Q: The target is S-adenosylmethionine decarboxylase proenzyme: MQAKIWNHSEWIKETQSKKLRQFFDEVLDKCGFHILDVTEHHFKPQGYTCLYLLSESHFAIHTFPEYGKSYIELSSCNMEYYKRFIELIKDL

The starting design is a 75-residue minibinder: GRGRDRGRRKRYRLKVEYEPIGEARFAHRLTVIALDDDGNPVLTLTLDVRDAKTPVQLFARAIELQKRAIEVLNQ

This is the structural model for those sequences.
Amino acid sequence: MQAKIWNHSEWIKETQSKKLRQFFDEVLDKCGFHILDVTEHHFKPQGYTCLYLLSESHFAIHTFPEYGKSYIELSSCNMEYYKRFIELIKDL
Amino acid sequence: GRGRDRGRRKRYRLKVEYEPIGEARFAHRLTVIALDDDGNPVLTLTLDVRDAKTPVQLFARAIELQKRAIEVLNQ
Repeated sequence: MQAKIWNHSEWIKETQSKKLRQFFDEVLDKCGFHILDVTEHHFKPQGYTCLYLLSESHFAIHTFPEYGKSYIELSSCNMEYYKRFIELIKDL
Repeated sequence: GRGRDRGRRKRYRLKVEYEPIGEARFAHRLTVIALDDDGNPVLTLTLDVRDAKTPVQLFARAIELQKRAIEVLNQ
């Protein structure tokens, strides 16, 4: 049976890479995801991309400071952790 | 002043799409689409993953494809 992959993406208002990392590192852990690797890239003159490899998922952050917003995307084959993630970020 | 910018003034976001292929549970076609500020696709990379046995193996390939996209966009 083919694995189902749930995908969620949205724009959020935070753009500071440190705040985003602190918040999402904690959120992903609370959902049950295990963070295996994190790749960061800083664009010039500004902008930040962060890619998380998770045990059953992929998560990404892309910041756009000049527009005051950031884009996030989660893909997961774990429906339970995915739903927990969606619930935890409602107040962003 | 501005020195040489090498095209890094634009911002990009990356979307990853997963399309099941074949019969294996984690066999998927991965498509990474880089979108500019206006939402226009400026780079598309595709990879067929047929040998992933676990979710980690599949998502690791997605991350590597995204890293490749970033590498191309920074040139």

Where do they meet?

A: Mostly on the target's strands. A binder helix lies across target Leu51, Leu53 and His58, the binder's first strand runs past target His62 and Glu73, and the following loop reaches the target's N-terminus. All structures and binding effects here are predicted, not measured.

Q: What does R25P/D37A do? Binder Arg25 rests on target Ala3 and shares a backbone hydrogen bond with it, while binder Asp37 hydrogen-bonds to target Tyr67.

A: Predicted binding is improved, making this the running best. Pro25 keeps the backbone bond, Ala37 sits against target Phe64 and Tyr67, and binder Glu23 gains a backbone bond to target Met1. Proline may stiffen its loop, and alanine may suit aromatic neighbours better than a charge does, but neither edit is isolated.

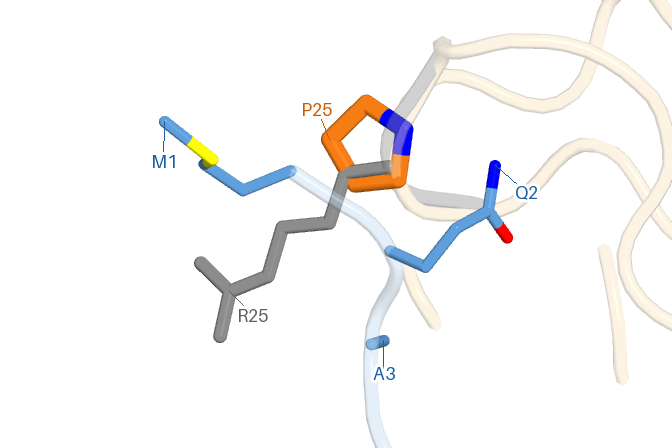
R25P beside target Met1, Gln2 and Ala3, with the old side chain gray, the new one orange and target residues blue. In every panel, a dashed line is a polar contact in that particular model; some don't hold up in repeat predictions, and the text doesn't count them.

Q: Building on that, what about R13L/P25W? Binder Arg13 lies against target Trp11, His62, Phe64 and Tyr71, and Pro25 bonds to target Ala3.

A: Predicted binding is sharply reduced. No reliable binding arrangement emerges, so contacts cannot show why. Bulky tryptophan may fit the loop poorly, though Leu13 could contribute.

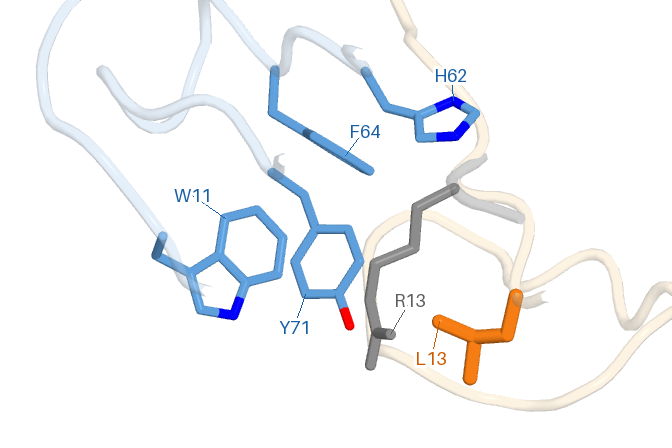
R13L overlaid on the earlier pose, with target Trp11, His62, Phe64 and Tyr71.

Q: And P20T/P55N? Binder Pro20, in the first strand, touches target Gln2, and Pro55, in the helix, touches target Glu56.

A: This variant is predicted to bind far worse, and its placement is uncertain. Either proline may help hold the local backbone in shape.

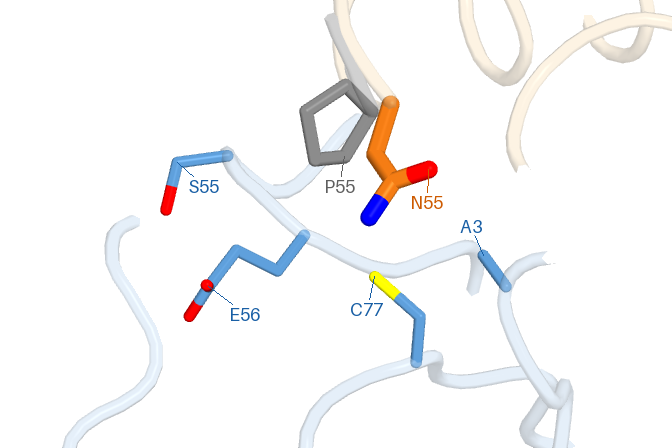
P55N overlaid on the earlier pose, with target Ala3, Ser55, Glu56 and Cys77.

Q: Binder Tyr18, in the strand, contacts target Ile5 and Ser75, while Asn74, in the helix, grazes target Phe43. How does Y18L/N74G fare?

A: The modelled interface deteriorates greatly. The binder sits differently, with Leu18 against target His41 and Gly74 making no lasting contact. The tyrosine ring may help position the strand, and glycine may also loosen the helix end.

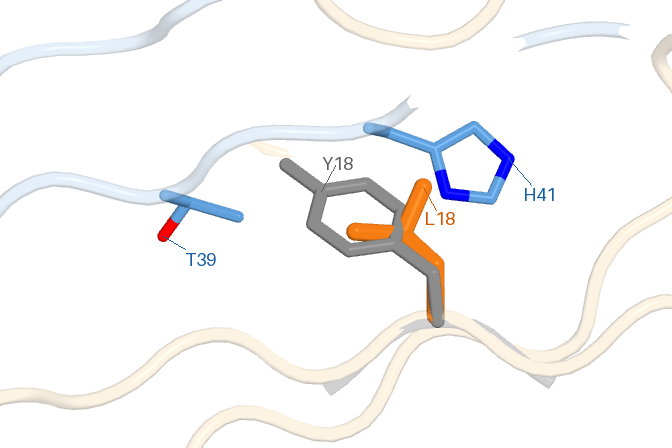
Y18L near target Thr39 and His41, with the old binder overlaid on the new pose.

Q: What about L14F/A60R? Binder Leu14 touches target His62 and hydrogen-bonds to it through the strand backbone, and Ala60, in the helix, meets target Leu53.

A: Predicted binding is essentially unchanged, so the running best stays. Both new residues keep those contacts, although binder Lys15 loses its salt bridge to target Glu73. A backbone bond can survive a side-chain swap, and arginine's hydrocarbon stem probably stands in for alanine.

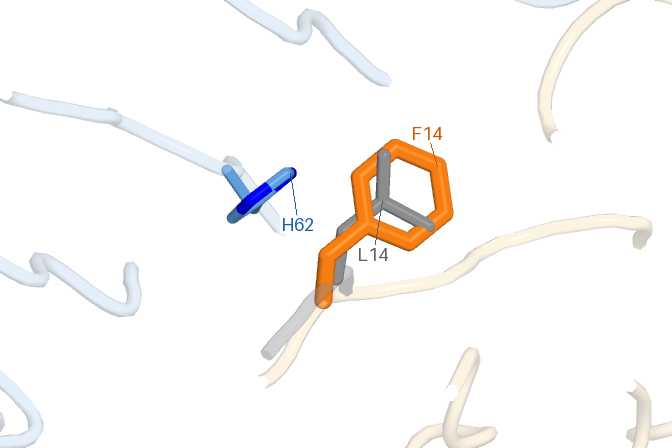
L14F beside target His62.

Q: E23D/I63A changes binder Glu23, backbone-bonded to target Met1, and helix residue Ile63, nestled against target Leu51, Leu53 and His58. What follows?

A: The pair is predicted to impair binding. Asp23 keeps the bond, but Ala63 only brushes target His58, and binder Val56 leaves target Leu53. Lost hydrophobic packing probably outweighs a new salt bridge between binder Lys67 and target Asp37.

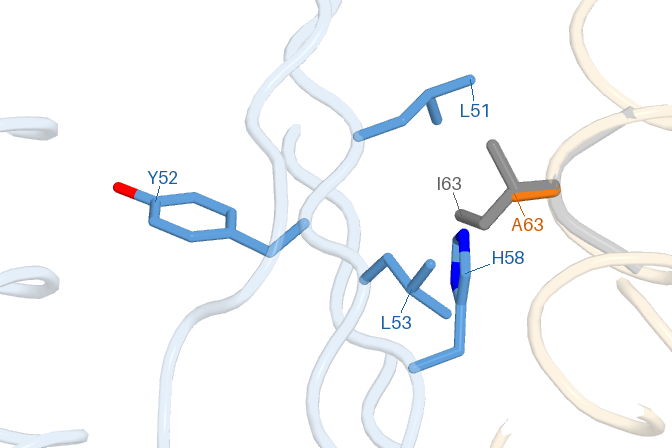
I63A with target Leu51, Tyr52, Leu53 and His58.

Q: And P25W/F59S? Binder Pro25 bonds to target Ala3, while Phe59 reaches from the helix to target Ile5, Glu56, Ser57, His58, Ser75 and Cys77.

A: Predicted binding is greatly reduced, with no dependable pose. Small, polar serine probably leaves the ring's space unfilled, but the accompanying tryptophan prevents a clean attribution.

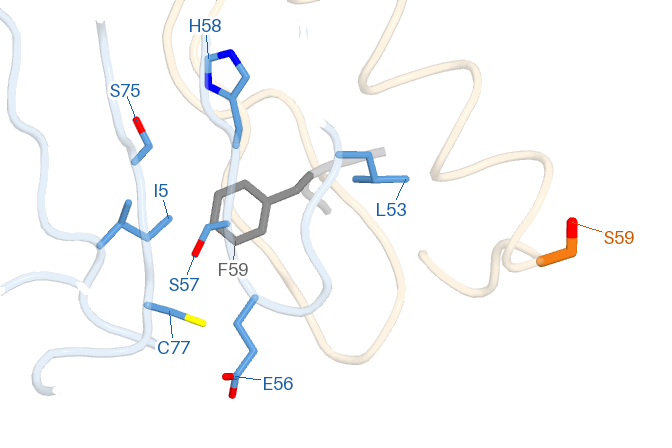
F59S overlaid on the earlier pose, with target Ile5, Leu53, Glu56, Ser57, His58, Ser75 and Cys77.

Q: I21Q/F59Q replaces that same phenylalanine, plus binder loop residue Ile21, which skims target Gln2. What happens?

A: It is predicted to bind much worse, again without a trustworthy placement. Glutamine is longer than serine but still polar and has no ring. Together the two variants suggest that Phe59 is an anchor, though neither changes it alone.

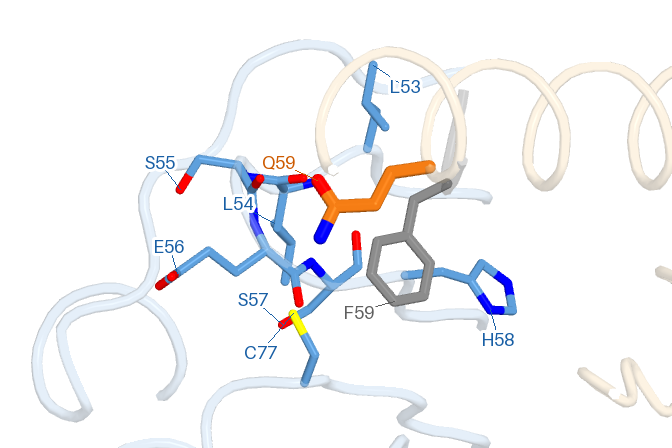
F59Q overlaid on the earlier pose, with target Leu53 through His58 and Cys77.

Q: How about I21R/E23R, given binder Ile21's light touch on target Gln2 and Glu23's backbone bond to target Met1?

A: These edits are predicted to diminish binding. Neither arginine holds a steady contact with the target. Added positive charge may shift the loop away from the target's N-terminus.

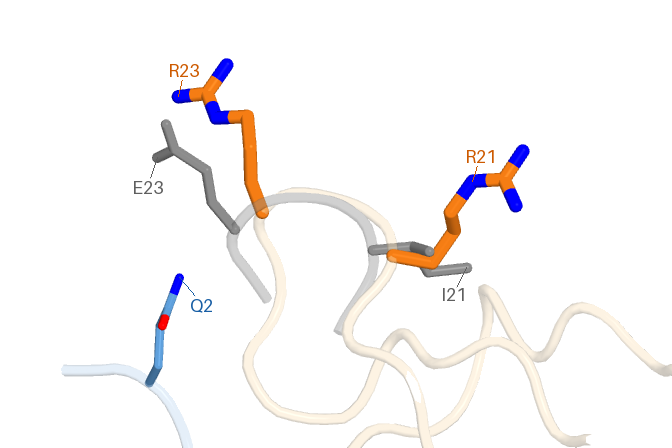
E23R and I21R near target Gln2.

Q: In the binder helix, Leu58 grazes target Ile5 and Ala60 touches target Leu53. What does L58S/A60D do?

A: The modelled interface deteriorates. Ser58 loses contact, while Asp60 stays against target Leu53. Binder Val16 and Tyr18 pick up contacts with target His58, but the salt bridge to target Glu73 and the backbone bond to target Met1 disappear. A short, charged side chain beside leucine is probably costly, and serine may weaken the helix.

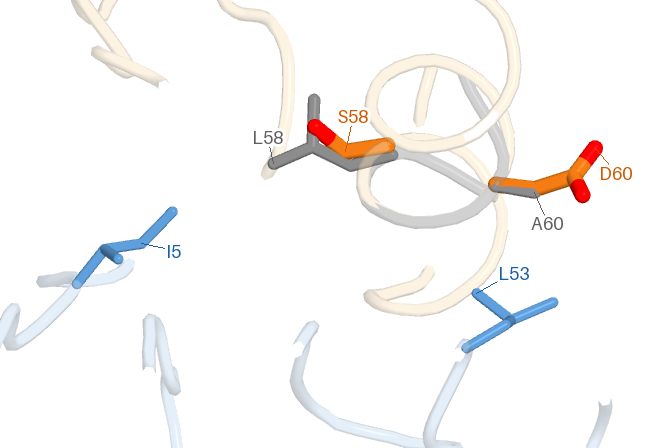
A60D and L58S with target Ile5 and Leu53.

Q: And Y18I/V56F? Binder Tyr18 lies on target Ile5 and Ser75, and helix residue Val56 on target Leu53 and Ser55.

A: Predicted binding is severely reduced, and the pose is unresolved. Losing the tyrosine ring may again matter, or rigid phenylalanine may crowd the space that valine occupies.

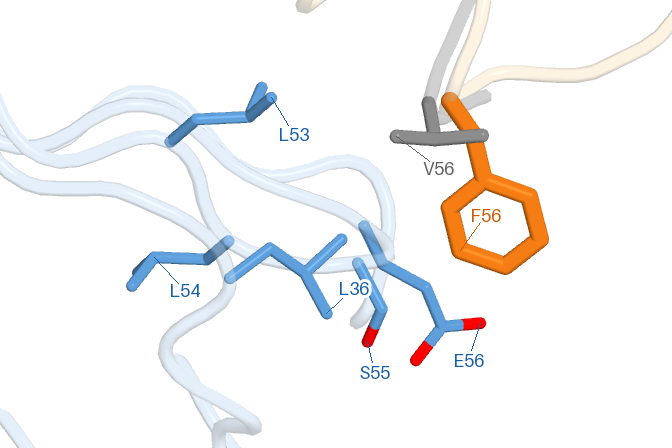
V56F overlaid on the earlier pose, with target Leu36 and Leu53 through Glu56.

Q: What of P25V/Q57E? Binder Pro25 has its bond to target Ala3, and Gln57, in the helix, has no regular target partner.

A: This variant is predicted to bind far worse. It cannot be placed reliably, so contacts offer no explanation. Branched valine might alter the loop, or binder Glu57 might be repelled by target Glu56.

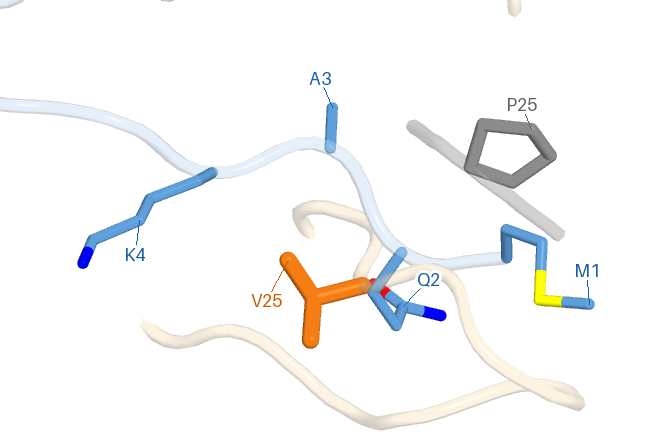
P25V overlaid on the earlier pose, with target Met1, Gln2, Ala3 and Lys4.

Q: Binder Lys15, in the strand, forms a salt bridge with target Glu73, and Ile70, in the helix, touches target His41. How does K15Y/I70F compare?

A: Predicted binding is reduced. Tyr15 leans on target Glu73 without pairing charges, Phe70 reaches target Phe43, Thr49 and His62, and the backbone bond to target Met1 is lost. The new aromatic packing apparently fails to make up for those losses.

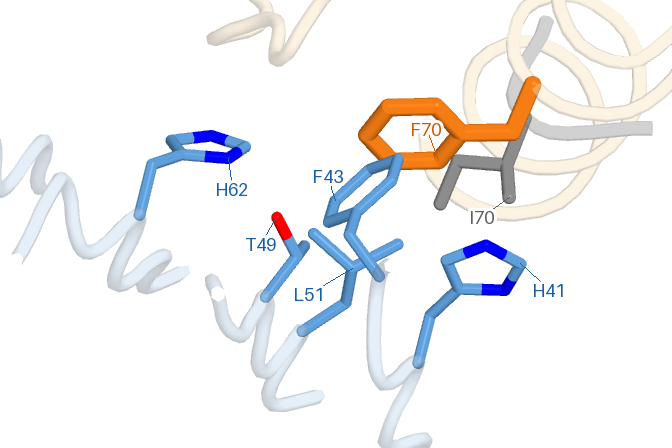
I70F with target His41, Phe43, Thr49, Leu51 and His62.

Q: What about R9E/R13A? Binder Arg9, in a loop, has no lasting target contact, while strand residue Arg13 lies against target Trp11, His62, Phe64 and Tyr71.

A: The pair is predicted to boost binding and becomes the running best. Glu9 contacts target Phe43 and hydrogen-bonds to the backbone of target Lys44. Ala13 keeps its partners except Trp11, and the backbone of binder Ala37 bonds to target Lys69. Binder Glu23 and Ile70 let go of target Met1 and His41, respectively. Alanine may let the strand settle closer to the aromatic patch while glutamate secures the loop, but the credit cannot be divided.

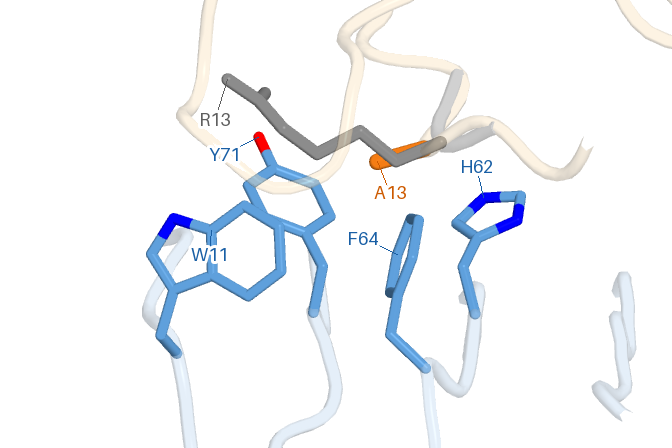
R13A with target Trp11, His62, Phe64 and Tyr71.

Q: In that design, binder Pro25 touches target Met1 and bonds to Ala3, and binder Val56 meets target Leu36 and Leu53. What does P25K/V56R do?

A: Predicted binding is about the same, and the edits are not kept. Lys25 retains the backbone bond and rests on target Ala3. Arg56 touches target Leu36 and forms a backbone bond with target Ser55, while binder Arg11 gains a bond to the backbone of target Thr63. These flexible side chains can probably pack with their stems and leave their charges in water.

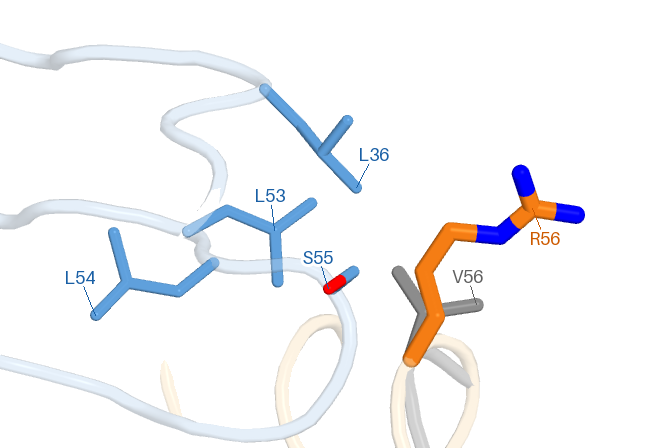
V56R with target Leu36, Leu53, Leu54 and Ser55.

Q: And P25K/I63V, replacing that same proline and binder Ile63, which contacts target Leu51, Leu53 and His58?

A: The modelled interface holds roughly level, leaving the running best in place. Lys25 again bonds to and touches target Ala3, and Val63 keeps target Leu51 and His58 but not Leu53. Binder Val56 gains a backbone bond to target Ser55, and binder Phe59 reaches target Ser76. Valine seems to preserve enough hydrophobic bulk where alanine may not.

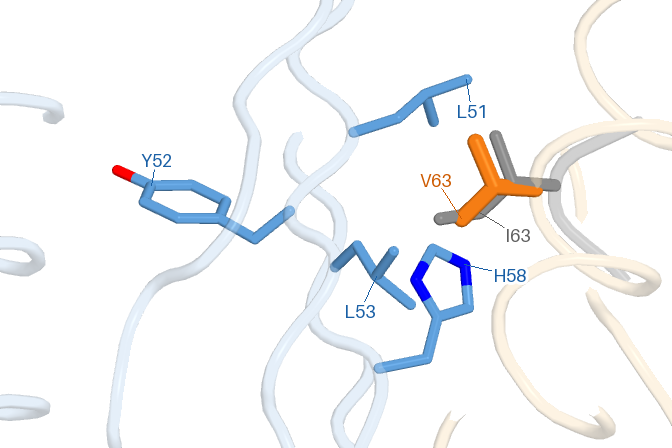
I63V with target Leu51, Tyr52, Leu53 and His58.

Q: Which design comes out best overall?

A: The one carrying R9E/R13A/R25P/D37A, which has a confidently modelled interface and is predicted to bind far better than the start: GRGRDRGREKRYALKVEYEPIGEAPFAHRLTVIALDADGNPVLTLTLDVRDAKTPVQLFARAIELQKRAIEVLNQ

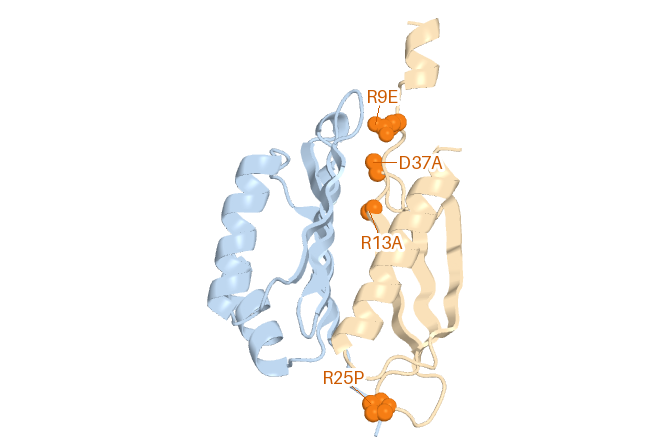
The whole final complex, with the target pale blue, the binder pale orange and side chains that differ from the start as orange spheres.

Q: So what does this target want from a binder?

A: The predictions favor a hydrophobic helix face, with aromatic Phe59 beside target Ile5 and His58, and isoleucine or valine at binder position 63 against target Leu51. Along the binder strand, they favor Tyr18 on target Ile5 and Ser75, and backbone bonds from positions 14 and 16 to target His62 and Glu73. Binder Lys15 complements that glutamate, though its salt bridge appears dispensable.

Small alanines at binder positions 13 and 37 suit the aromatic patch around target Phe64, and binder Glu9 suits the target loop at Lys44. Binder position 25 holds its backbone bond to target Ala3 with either proline or lysine.

The predictions disfavor polar replacements at binder position 59, aliphatic ones at 18, alanine at 63, aspartate at 60, tryptophan or valine at 25, arginines at 21 and 23, and replacing the prolines at 20 and 55. Because the edits come in pairs, each preference for a single position remains an inference.